The target was serine O-acetyltransferase from Bifidobacterium.

Target sequence: MQRKMCSEIGFNVFGKGLIIWHGQRIITNGEARVGDYCSISSGVVIGHGNGGAPHIGNNVEMTINSTIIGDVSIADNVRIGANALVVKDIIEPNTTWGGVPAKKISDHGTVENPVVA

Starting antibody Fv, numbered sequentially along each chain: VH: EVQLQESGPSLVKPSQTLSLTCSVTGDSDTDYPYSWIRKFPGNKLEYMGYIGDDGDTYYHPSLKSRISITRDTSKNQYYLQLNSVTTEDTATYYCARSSLYYWGQGTSVTVSS VL: DIVLTQSPATLSVTPGDSVSLSCRASQSVSFYLHWYQQKSHESPRLLIKYVDERASGIPSRFSGSGSGTDFTLSINSVETEDFGMYFCQQSRSQSWTFGGGTKLEIK

All the structures and binding outcomes here were predicted by computation, and none was measured.

The first candidate, heavy-chain S98T with light-chain K49R, was predicted to be harmless. Arginine kept lysine's salt bridge to target D71, while threonine only grazed target D89, which serine had rested against. The starting design remained the parent.

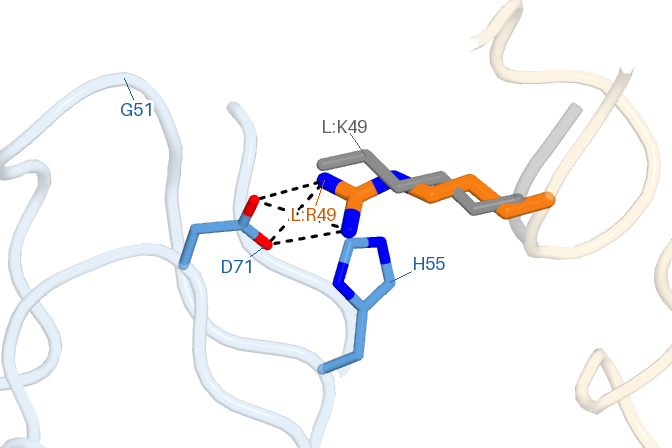
Light-chain K49R near target H55 and D71, with the old side chain gray, the new one orange and the target's residues blue. Here and below, any dashes link polar atoms that lie close in one sampled model; the text counts only contacts that most of the models share.

Light-chain F31Y/Y50F left predicted binding about level and was not kept. The hydroxyl gained at 31 brought hydrogen bonds to the backbone of target R33 and I56, while the one removed at 50 cost a hydrogen bond to target S73. Gain and loss may have offset each other.

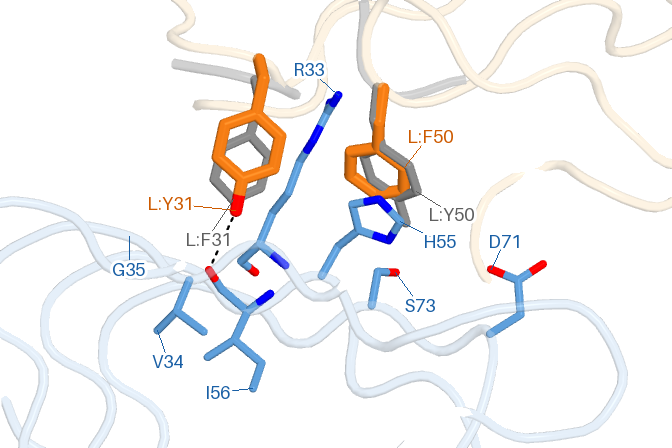
Light-chain F31Y/Y50F with target R33, H55, I56 and S73.

Heavy-chain G52A made no real difference to the score. Alanine's methyl group met target E92, where glycine had no steady contact, but so small an addition apparently counted for little. The parent stood.

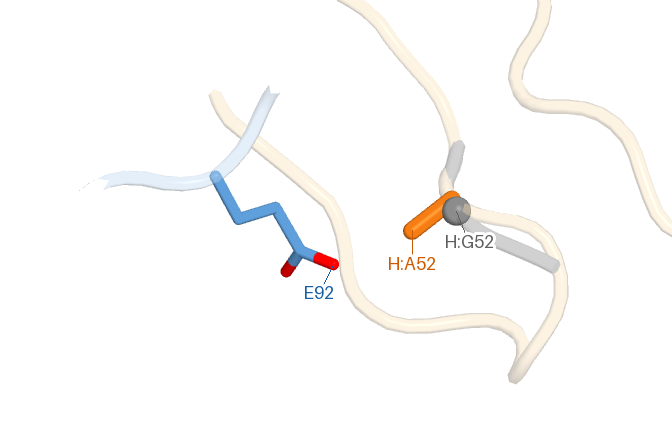
Heavy-chain G52A beside target E92.

With heavy-chain D54G and light-chain Y50Q, the modelled interface deteriorated sharply. Aspartate had formed a salt bridge with target K104, and tyrosine had engaged target R33, H55 and S73. Losing both side chains may have loosened two separate patches, but the candidate could not be placed reliably on the target, so its new contacts were unknown.

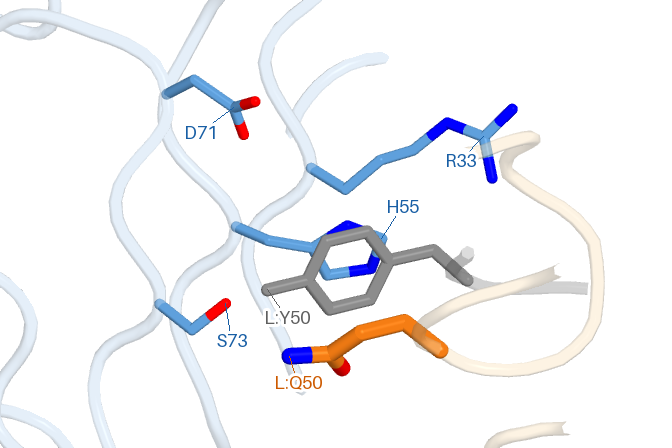
Light-chain Y50Q with target R33, H55 and S73.

Heavy-chain D53S was predicted to boost binding and became the parent. Aspartate had lain against target W97 with no positive partner. Serine only brushed W97 and E92, and neighboring heavy-chain D54 now packed against target K104. The benefit probably came from shedding an unpaired negative charge near an acidic part of the target.

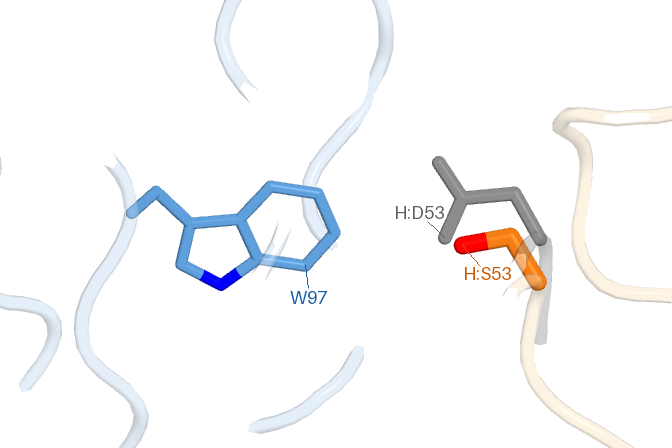
Heavy-chain D53S next to target W97.

Adding heavy-chain D56S and light-chain Q94L gave a candidate expected to be a stronger binder, and both were carried forward. D56 had paired with target K104 but also sat close to the like charges of target E92 and D107. Neutral serine hydrogen-bonded to both E92 and K104, plausibly relieving the repulsion. Leucine kept glutamine's contact with target P93, offering a greasier surface to the proline ring. Either mutation could have supplied the gain.

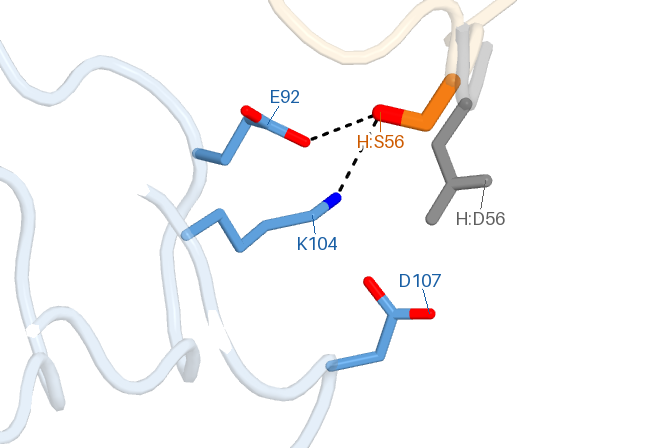
Heavy-chain D56S among target E92, K104 and D107.

Light-chain E53D/L94W was inferior by the score. Tryptophan still lay against target P93. Aspartate, one carbon shorter than glutamate, kept the hydrogen bond to target H55 but lost the salt bridge to R33, and light-chain F31 slipped off both residues. Shorter reach was a likely cause, though tryptophan's bulk could have contributed.

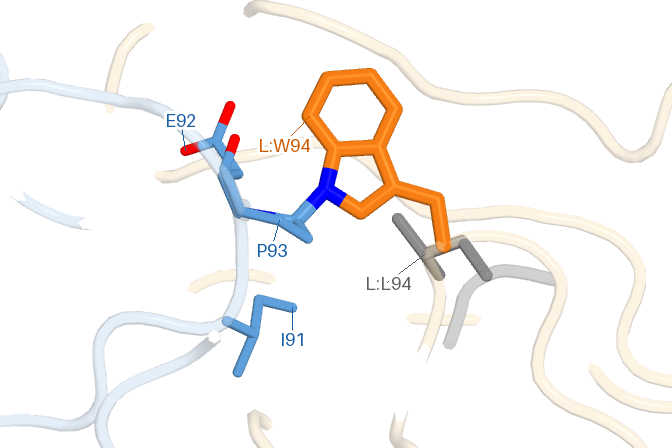
Light-chain L94W alongside target P93.

Light-chain V51I was predicted to be neutral and was set aside. Both side chains only skimmed target R33, so the extra carbon seemed to have little to do.

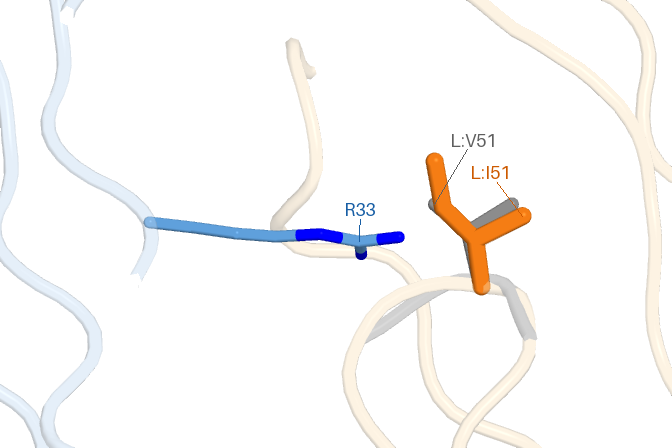
Light-chain V51I near target R33.

The modelled interface improved with light-chain S30Q, which joined the parent. Serine had made no lasting contact, whereas the longer glutamine reached target N58 and formed a hydrogen bond. No other contact changed, making that bond the likeliest explanation.

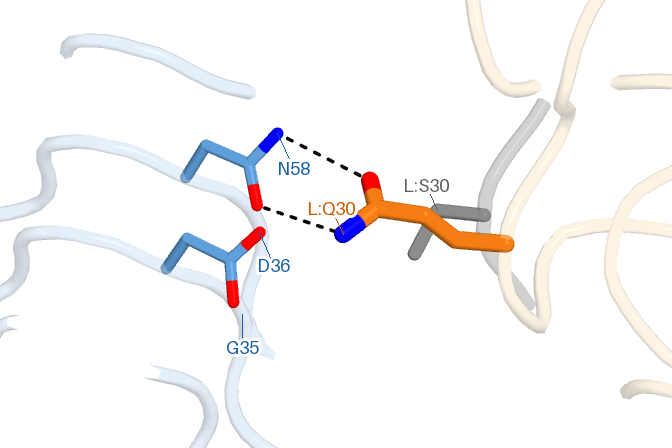
Light-chain S30Q with target G35, D36 and N58.

Heavy-chain S99R neither raised nor lowered predicted binding appreciably. Serine had hydrogen-bonded to target D89, while arginine formed salt bridges with both D71 and D89 and lay along V72 and S73. However, heavy-chain Y101 lost its bond to D71, and light-chain Y32 lost its contact with the backbone of target I74. Arginine may simply have traded old contacts for new ones, and serine stayed.

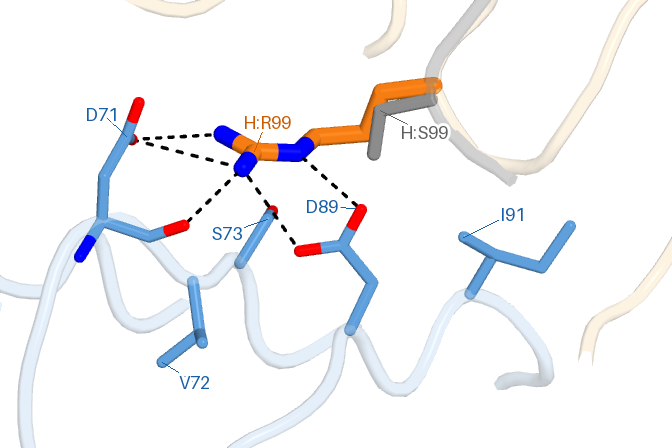
Heavy-chain S99R among target D71, V72, S73 and D89.

Heavy-chain Y101W was predicted to be harmless but was not adopted. Tyrosine had packed against target D71 and hydrogen-bonded to it, while tryptophan made only a glancing contact with D89. The tyrosine's bond therefore seemed dispensable.

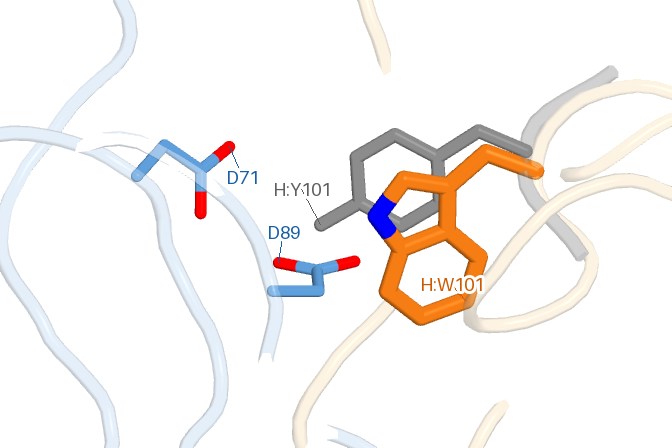
Heavy-chain Y101W with target D71 and D89.

Light-chain E53H was predicted to diminish binding. Glutamate had held target R33 by a salt bridge and H55 by a hydrogen bond. Histidine kept neither and merely grazed target G51 and D71. Made alone, this mutation gave the clearest evidence that the site favored an acid long enough to reach R33.

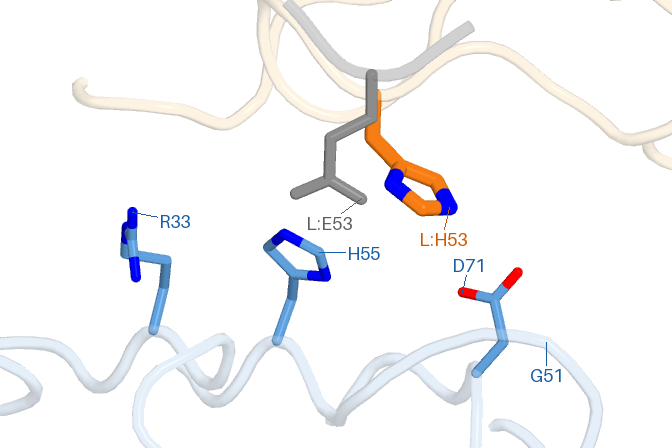
Light-chain E53H near target R33, H55 and D71.

Heavy-chain D54W with light-chain E53T was expected to be a weaker binder. Tryptophan spread across target K104 through D107 and removed a charge near target E92 and D107, but gave up the K104 salt bridge. Threonine lost glutamate's bonds to target R33 and H55 and found no replacement. That loss alone might have explained the decline, leaving tryptophan's effect unclear.

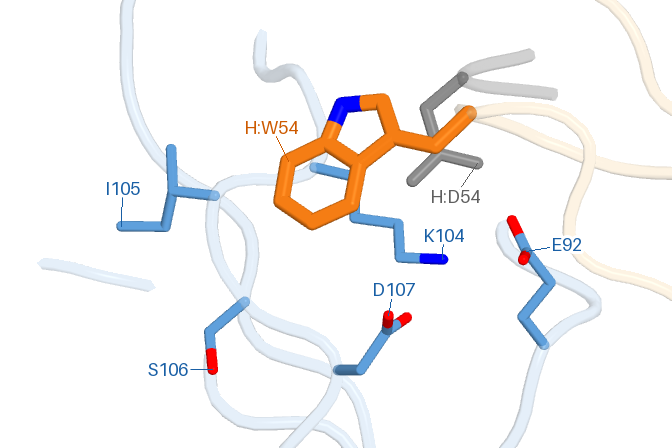
Heavy-chain D54W with target E92, K104, I105, S106 and D107.

Combining heavy-chain S98A and light-chain F31I was predicted to be harmful. Alanine met target D89 much as serine had. Phenylalanine had covered target R33, V34 and H55, but isoleucine reached only R33, and light-chain Q30 lost its bond to target N58. Since tyrosine had been tolerated at 31 in an earlier pair, a broad aromatic ring probably mattered there.

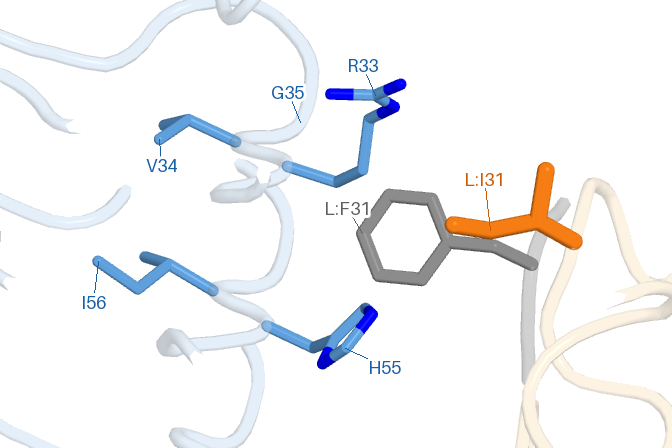
Light-chain F31I beside target R33, V34 and H55.

The modelled interface also deteriorated with heavy-chain S56Q and light-chain E53H. Glutamine exchanged serine's hydrogen bonds to target E92 and K104 for a bond to D107, and histidine again let go of target R33 and H55. Because E53H had been unfavorable alone, the decline could not be pinned on glutamine.

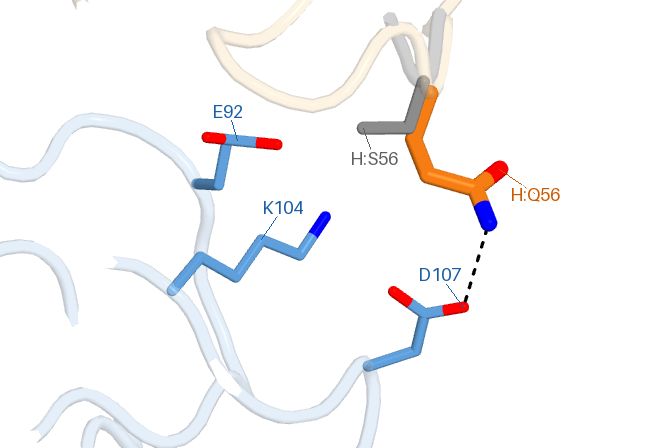
Heavy-chain S56Q among target E92, K104 and D107.

Heavy-chain D29Y with light-chain R92H was far inferior by the score. Aspartate had paired with target K88, and arginine with target D76. Tyrosine found no steady partner, histidine scarcely reached target N58 and D76, and heavy-chain D31 lost its backbone hydrogen bond with K88. Breaking two salt bridges probably drove the fall, though their shares could not be separated.

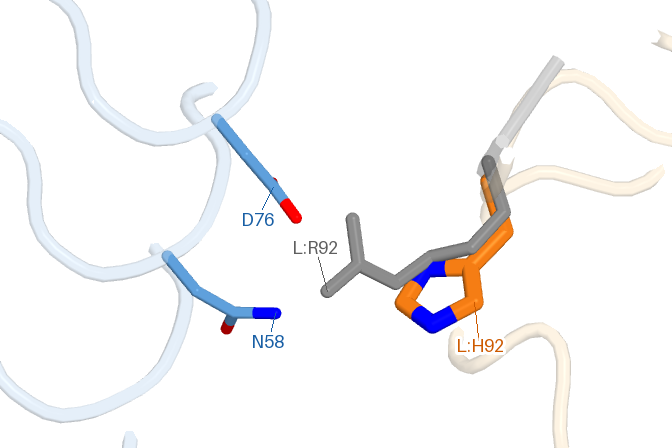
Light-chain R92H near target N58 and D76.

Heavy-chain Y50F with light-chain Y32N was predicted to be helpful and became the parent. Phenylalanine kept tyrosine's packing against target I91 and E92. Asparagine made no stable contact, giving up tyrosine's hydrogen bonds to the backbone of target G57 and I74, and heavy-chain Y101 lost its bond to target D71. The contacts did not explain the gain, and neither mutation was tried alone.

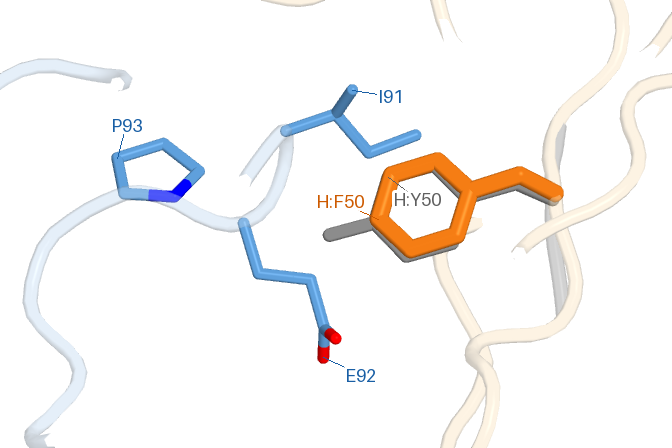
Heavy-chain Y50F with target I91, E92 and P93.

That candidate was the best overall, carrying heavy-chain Y50F/D53S/D56S and light-chain S30Q/Y32N/Q94L. It had a confidently modelled interface and was expected to be a much stronger binder than the starting design.

Final sequence: VH: EVQLQESGPSLVKPSQTLSLTCSVTGDSDTDYPYSWIRKFPGNKLEYMGFIGSDGSTYYHPSLKSRISITRDTSKNQYYLQLNSVTTEDTATYYCARSSLYYWGQGTSVTVSS VL: DIVLTQSPATLSVTPGDSVSLSCRASQSVQFNLHWYQQKSHESPRLLIKYVDERASGIPSRFSGSGSGTDFTLSINSVETEDFGMYFCQQSRSLSWTFGGGTKLEIK

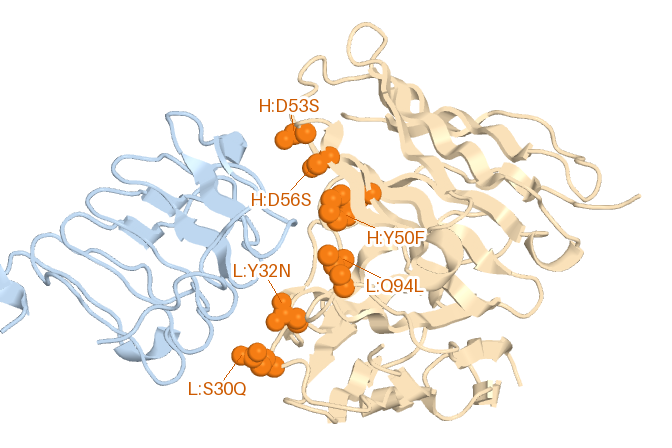
The final complex, with the target pale blue, the binder pale orange and side chains that differ from the start as orange spheres.

For this target, the predictions favored well-placed charges. The best-supported was glutamate at light-chain 53, facing target R33 and H55, as every candidate that replaced it fared worse. Heavy-chain D29 opposite target K88 and light-chain R92 opposite target D76 looked important as a pair. The best design also retained salt bridges from heavy-chain D31 to target K88 and K103, heavy-chain D54 to target K104, light-chain D52 to target R33, and light-chain K49 to target D71.

Near target E92 and D107, the predictions favored fewer acids, with small, neutral serines at heavy-chain 53 and 56. Elsewhere, they favored glutamine at light-chain 30 to reach target N58, and aromatic rings at light-chain 31 and 50 over target R33 and its neighbors. Nonpolar side chains at heavy-chain 33 and 50 and light-chain 94 and 96 covered target I91 through P93.

The changes to avoid, by these predictions, were shortening or neutralizing light-chain E53, removing the salt bridges to target K88 and D76 together, and stripping heavy-chain D54 and light-chain Y50 at once. Extra bulk at heavy-chain 52, 99 or 101 or light-chain 51 brought no predicted benefit, even where it added contacts.